User: The target is large ribosomal subunit protein uL23.

Target sequence: MKDPRDIVIRPILTEKTLNLKNTANQYVFEVARDANKIEVKHAVEQLFKVRVEKVQIINVKGKIRRVRRAPGRTRSWKKAIVKLKSGDSIPIFEGA

Starting nanobody, numbered sequentially: EVQLVESGGGLVQAGGSLRLSCVASGIIDDDGAMAWYRQPPGNERDWVATIWRDLTYYADSVKGRFTVSRDNAKNTLYLQMNSLEPEDTATYYCWDQSHKIWGQGTLVTVSS

A model of the two together, with the target as the first chain:
Amino acid sequence: MKDPRDIVIRPILTEKTLNLKNTANQYVFEVARDANKIEVKHAVEQLFKVRVEKVQIINVKGKIRRVRRAPGRTRSWKKAIVKLKSGDSIPIFEGA
Amino acid sequence: EVQLVESGGGLVQAGGSLRLSCVASGIIDDDGAMAWYRQPPGNERDWVATIWRDLTYYADSVKGRFTVSRDNAKNTLYLQMNSLEPEDTATYYCWDQSHKIWGQGTLVTVSS
């Protein structure tokens, strides 16, 4: 079983993700690239002691960018949108 | 079982500073979030600041004036409050997300 601390990497805090939290009780995290929905649900429940209703996984491809030295790609990463059961919340996403 | 005890509240003049402490009777896990909330007289409890791992987050009303920190060796969460304003008057509560527990609160009164 993967360590929950290795699955949930960091919260994603933007105007869009804060709006999801405020309107739909959905929280957005960067997660390990090899994590699946079940692993993410378990990790979030263990780390924050909350009940997870639903997880959506989005693979975000790195973008090609030009730098003054060589062409490169920003890193690919995995995004999870996590809906908590009504009555549960995570205070990380209050304000930015 | 974990219990939280806040301290450091009191009466302070506007522009002053206080440091609040929240001592846990058990082990604080920095993989879970801990937070400060406050309840102004006659109002609902408002979020103030959160710490998770090495990341800190603040309400807009306190950003730049308050600093949350944690000392895991002492099982203690701190809130350094600078440039206090009368609007900061409230009972301040410590929250531990991992155990879903509140402290009893410590009163901060900021006089003008």

All structures and binding outcomes here are computed, not measured.

Would T50R/Y57R make the binder better?

Reply: Probably not; predicted binding is worse. Both swaps put long, positive side chains into CDR2. Neither this variant nor the start docks reliably, so contacts cannot explain the drop.

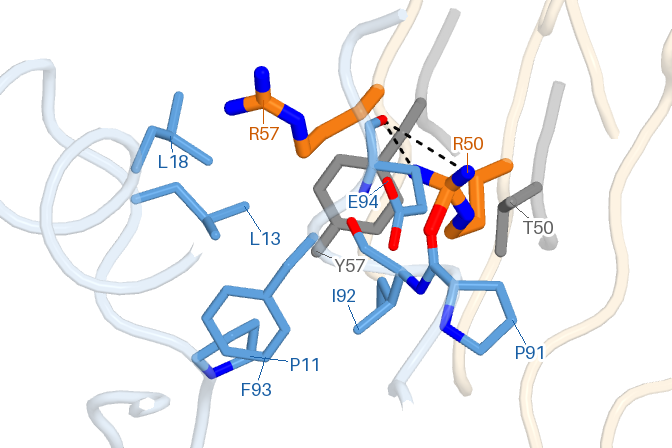
T50R/Y57R is shown with old side chains gray, new ones orange and target residues blue, including Pro11, Leu13, Pro91 and Ile92. Each close-up shows one of several predicted models, with close polar atoms joined by dashes; the description keeps to bonds found in a majority of the models.

User: Which direction does binding move with L55W?

Reply: Nowhere; the prediction stays about flat. A large aromatic replaces leucine in CDR2, and the binder's placement remains uncertain.

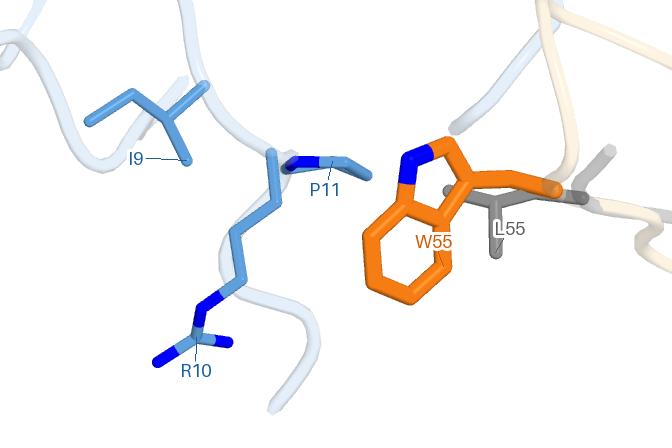
L55W appears with target Ile9, Arg10 and Pro11.

User: Does A35E/K100R leave affinity intact?

Reply: No, predicted affinity drops. CDR1 gains an acid and CDR3 trades one positive residue for another, but there is no dependable pose to say why this hurts.

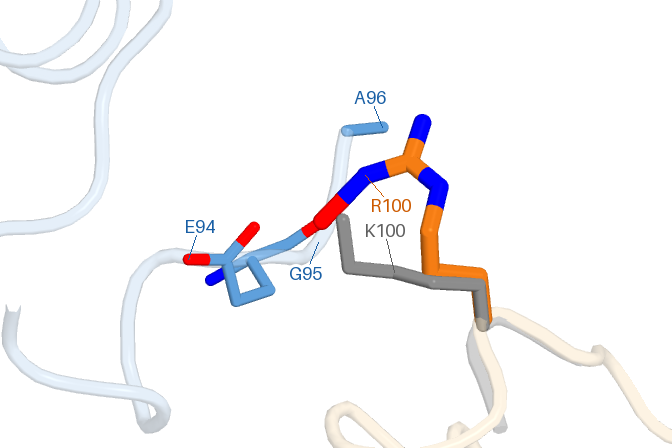
K100R is drawn near target Glu94, Gly95 and Ala96, with the old binder laid onto the new pose.

User: Is A33L/L55M something I'd regret ordering?

Reply: No, predicted binding improves greatly, and this becomes the incumbent, the design that further swaps build on. A clear pose emerges: Leu33 in CDR1 rests against target Phe48, Pro91 and Ile92, while Met55 in CDR2 lies against target Arg10 and Pro11. Leucine plausibly fills a hydrophobic patch that alanine cannot reach, though either swap could be responsible.

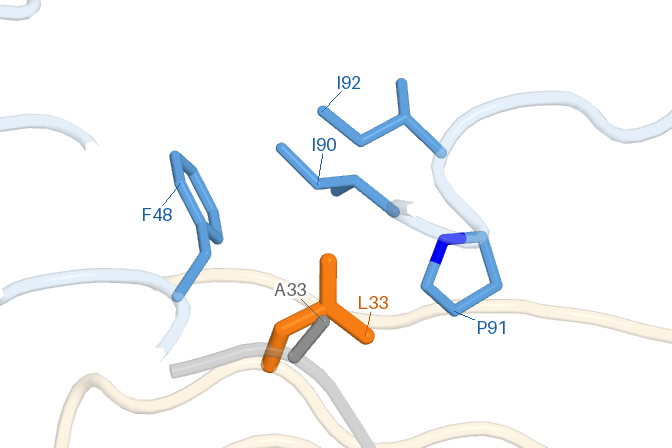
A33L appears with target Phe48, Ile90, Pro91 and Ile92.

User: Would D30G/S98D improve the binder?

Reply: Probably not; it looks unchanged. Position 30 in CDR1 has no lasting contact either way. In CDR3, Ser98 grazes target Leu47 and Lys49, whereas Asp98 forms a salt bridge with that lysine. The bridge may only repay the cost of shedding water.

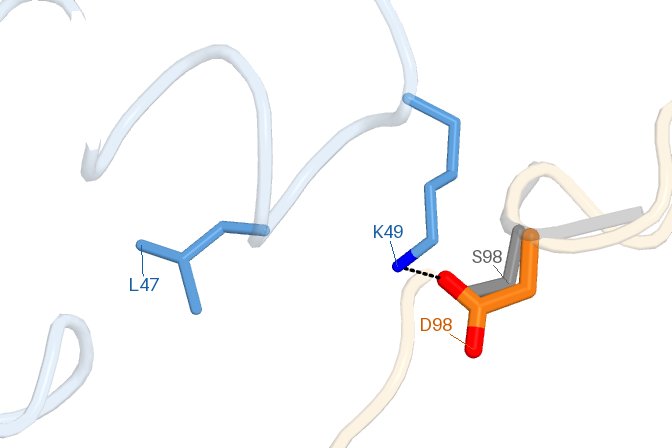
S98D is shown beside target Leu47 and Lys49.

User: Which way does binding go with R53I/M55W?

Reply: Sharply downward, in the prediction. The incumbent's Arg53 in CDR2 hydrogen-bonds to the backbone of target Arg5, Val8 and Ile9, and its Met55 covers target Arg10 and Pro11. The variant has no settled pose. Isoleucine's side chain cannot donate those bonds, a likely cause, although tryptophan's bulk may contribute.

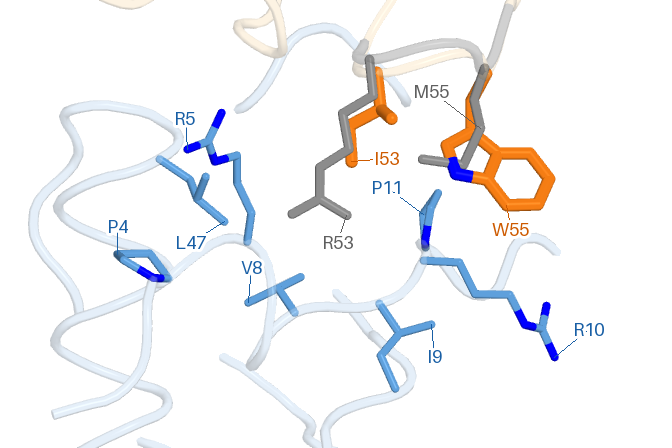
R53I/M55W appears with target Arg5, Val8, Ile9, Arg10 and Pro11.

User: Does affinity survive L33V/Y58F?

Reply: Yes, predicted affinity is intact, and the incumbent stays. Binder Val33 keeps target Phe48 and Pro91 but loses Ile92, while CDR2's Phe58 gives up tyrosine's faint touch on target Phe93. Binder Tyr37 and Trp47 also lose contacts, perhaps offset by binder Ala35 reaching target Pro91, and binder Thr50 and Trp52 reaching target Ile92.

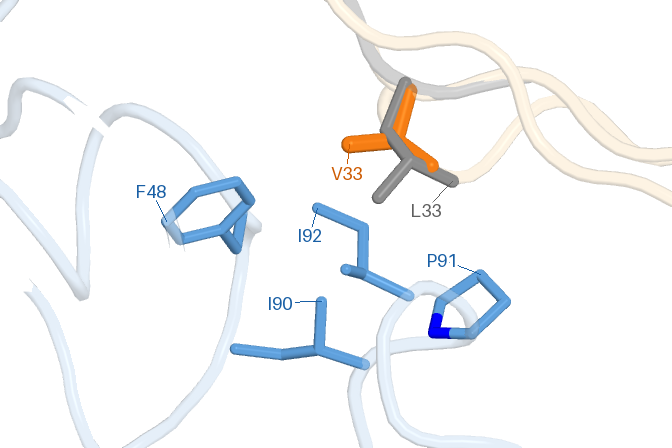
L33V is drawn with target Phe48, Pro91 and Ile92.

User: Would I regret ordering Y57F/S98G?

Reply: No, it improves modelled binding and becomes the incumbent. Like tyrosine, Phe57 in CDR2 sits against target Pro11, Leu13 and Ile92, a nonpolar surface that may prefer a ring without the hydroxyl. Binder Gly98 still skims target Lys49 but no longer Leu47, and binder Tyr37 loses its hydrogen bond to target Glu94. The contacts do not reveal which swap helps.

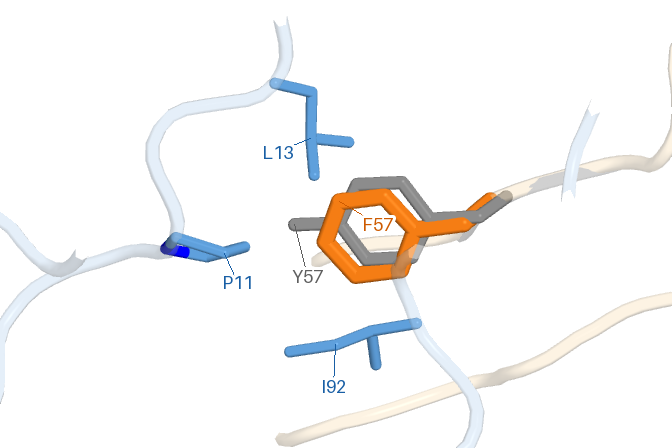
Y57F appears with target Pro11, Leu13 and Ile92.

User: Would W52F make it better?

Reply: Probably not; it looks far worse. Trp52 in CDR2 spans target Val8, Arg10, Pro11 and Phe48. Phenylalanine keeps the last two and adds target Leu47, but seems too small to cover the whole patch. Binder Asp31 also loses its salt bridge to target Arg5, although binder Tyr37 regains its bond to target Glu94.

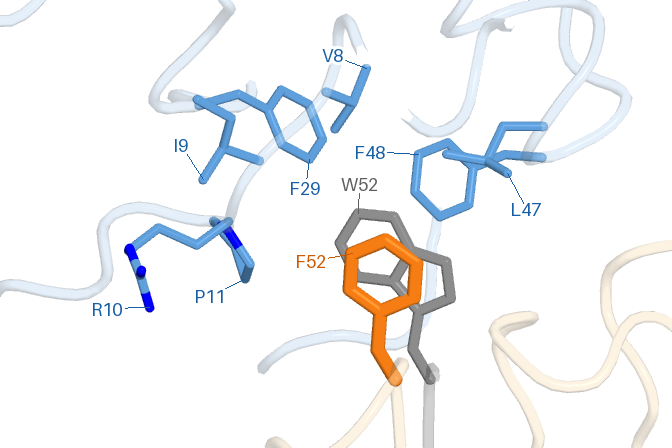
W52F is shown among target Val8, Arg10, Pro11, Leu47 and Phe48.

User: Where does binding move with L33K/T50N?

Reply: Far downward, by prediction, and the pose becomes uncertain. Binder Leu33 normally leans on target Phe48 and Pro91, while binder Thr50 hydrogen-bonds to that proline's backbone. A charge probably suits this greasy patch poorly, but asparagine could also disrupt the bond.

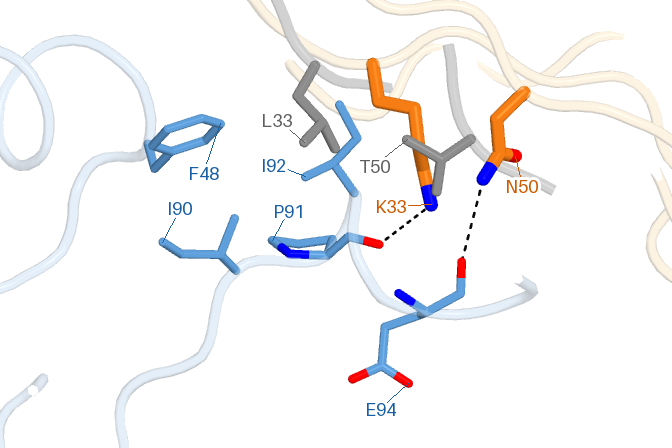
L33K/T50N appears with target Phe48, Pro91 and Ile92.

User: Does R53K leave affinity where it is?

Reply: No, predicted affinity actually increases, making this the incumbent. Binder Lys53 keeps arginine's hydrogen bonds to the backbone of target Arg5, Val8 and Ile9, without the packing against Arg5. Its compact charged tip may fit those carbonyls more neatly.

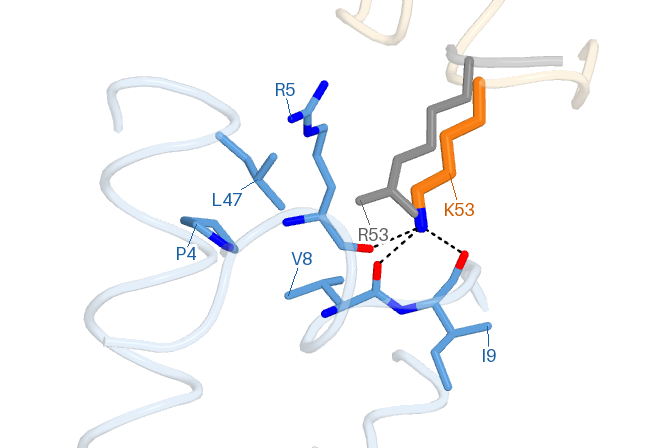
R53K is drawn with target Arg5, Val8 and Ile9.

User: Is A59V an order I'd regret?

Reply: Probably; computed binding gets worse. Ala59 in CDR2 just brushes target Glu94, and valine holds no stable contact. Framework Trp47 loses its hydrogen bond and packing with target Pro91, suggesting that the larger residue disturbs its surroundings.

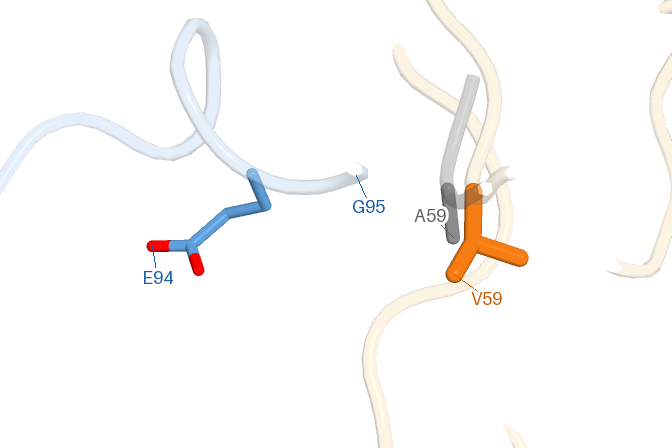
A59V appears near target Glu94 and Gly95.

User: Would K53S be an improvement?

Reply: Probably not; it looks much worse, with no trustworthy pose. Serine is uncharged and presumably too short to replace binder Lys53's bonds to the backbone of target Arg5, Val8 and Ile9.

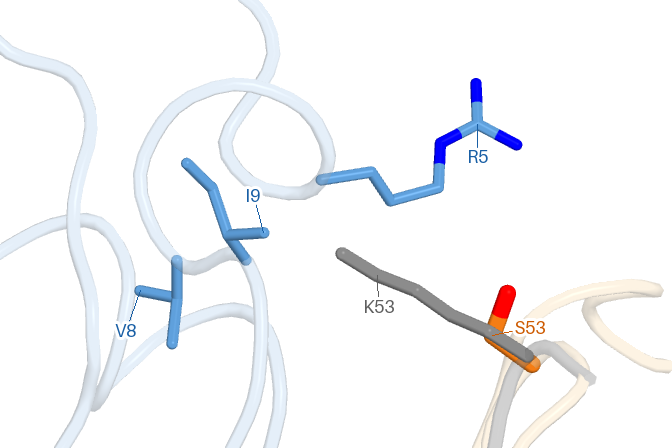
K53S is shown with target Arg5, Val8 and Ile9, the variant laid onto the earlier design's pose.

User: Which direction does D31Q take binding?

Reply: Downward, in the prediction. Both residues at this CDR1 position lie against target Arg5, but aspartate's salt bridge becomes a hydrogen bond with neutral glutamine. The negative charge seems to matter.

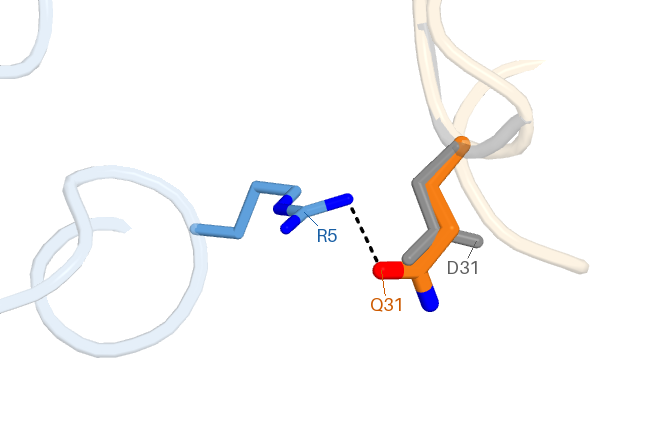
D31Q appears beside target Arg5.

User: Is affinity preserved with D29E/L33T?

Reply: No, predicted affinity drops steeply. In CDR1, Glu29 loses aspartate's salt bridge to target Arg5 and only grazes target Lys49. Binder Thr33 still meets target Phe48 and Pro91, but brings a polar hydroxyl. Despite some new contacts, the interface loses binder Trp47's packing with target Pro91, Ile92 and Phe93. Either swap might drive this rearrangement.

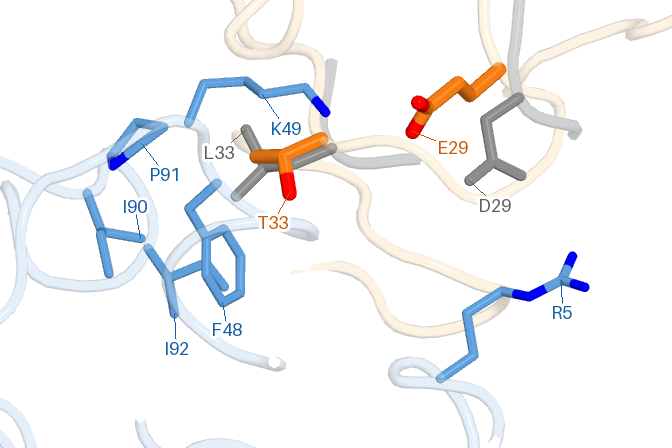
D29E/L33T is drawn with target Arg5, Phe48, Lys49 and Pro91.

User: Would I be sorry to order K53I?

Reply: Probably; expected binding gets far worse. Binder Lys53's hydrogen bonds to the target backbone vanish, and isoleucine finds no lasting contact. Binder Asp29 also loses its bridge to target Arg5, and binder Trp47 its packing with target Pro91. Together with the serine result, this suggests that the site needs a long, positive hydrogen-bond donor.

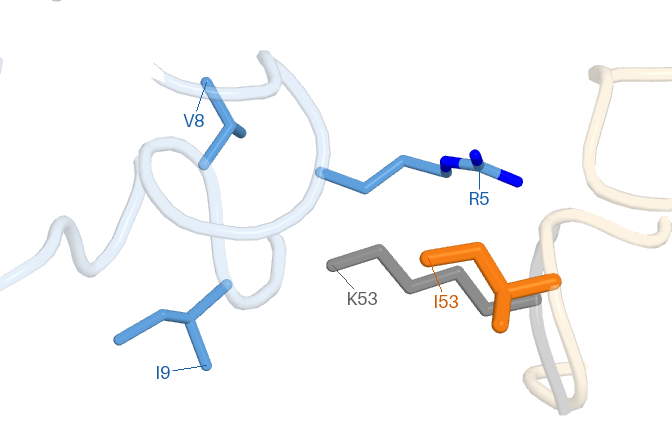
K53I appears with target Arg5, Val8 and Ile9.

User: Would A59E make the binder better?

Reply: Probably not; it looks worse. Glutamate loses alanine's light touch on target Glu94. Binder Leu33 gains target Ile92, but binder Trp47 stops packing against target Pro91 and Ile92. Charge repulsion is possible, yet neutral valine also hurts, so size is the simpler inference.

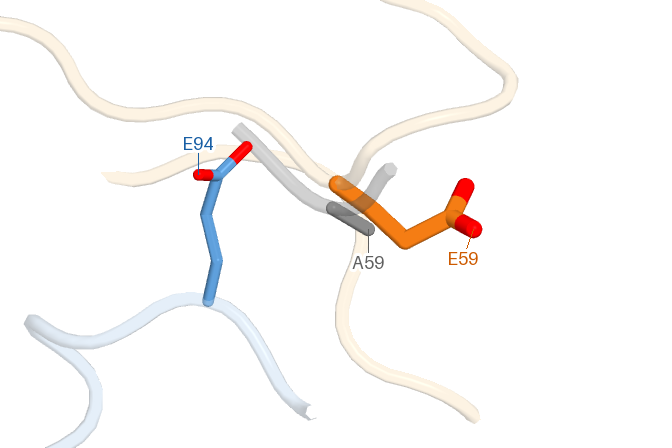
A59E is shown near target Glu94.

User: Which design comes out best, and what does this target want?

Reply: The best carries A33L/R53K/L55M/Y57F/S98G and is predicted to bind far better than the start, with a confidently modelled interface.

Final sequence: EVQLVESGGGLVQAGGSLRLSCVASGIIDDDGLMAWYRQPPGNERDWVATIWKDMTFYADSVKGRFTVSRDNAKNTLYLQMNSLEPEDTATYYCWDQGHKIWGQGTLVTVSS

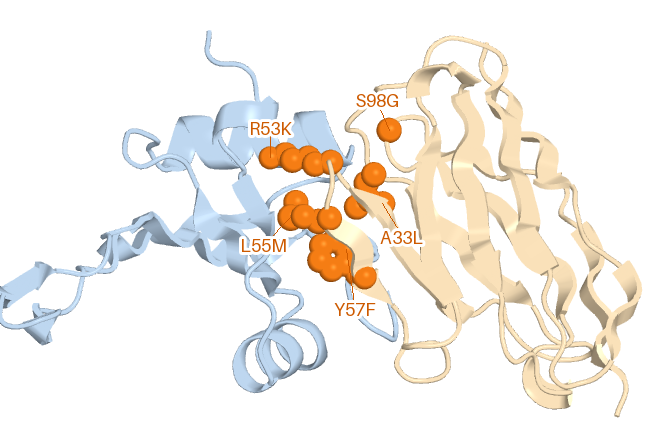
The final complex shows the target in pale blue and the binder in pale orange, with side chains that differ from the start as orange spheres.

The predictions favor a hydrophobic core on the binder: Leu33 against target Phe48 and Pro91, the large Trp52 across target Val8, Arg10, Pro11, Phe29 and Phe48, and Met55 and Phe57 around target Pro11. Framework Trp47 covers target Pro91 through Glu94, and both it and binder Thr50 hydrogen-bond to that proline's backbone.

Around this core, they favor lysine, ahead of arginine, at binder position 53 to bond with the target backbone, and aspartates at binder positions 29 and 31 to pair with target Arg5. Binder Asp60, Gln97 and Lys100 add hydrogen bonds, though no step isolates their value.

On the binder, they disfavor a smaller ring at 52, a short or nonpolar residue at 53, losing the charge at 31 and enlarging Ala59. Polar or charged residues at 33 also look risky, although that evidence comes only from paired swaps.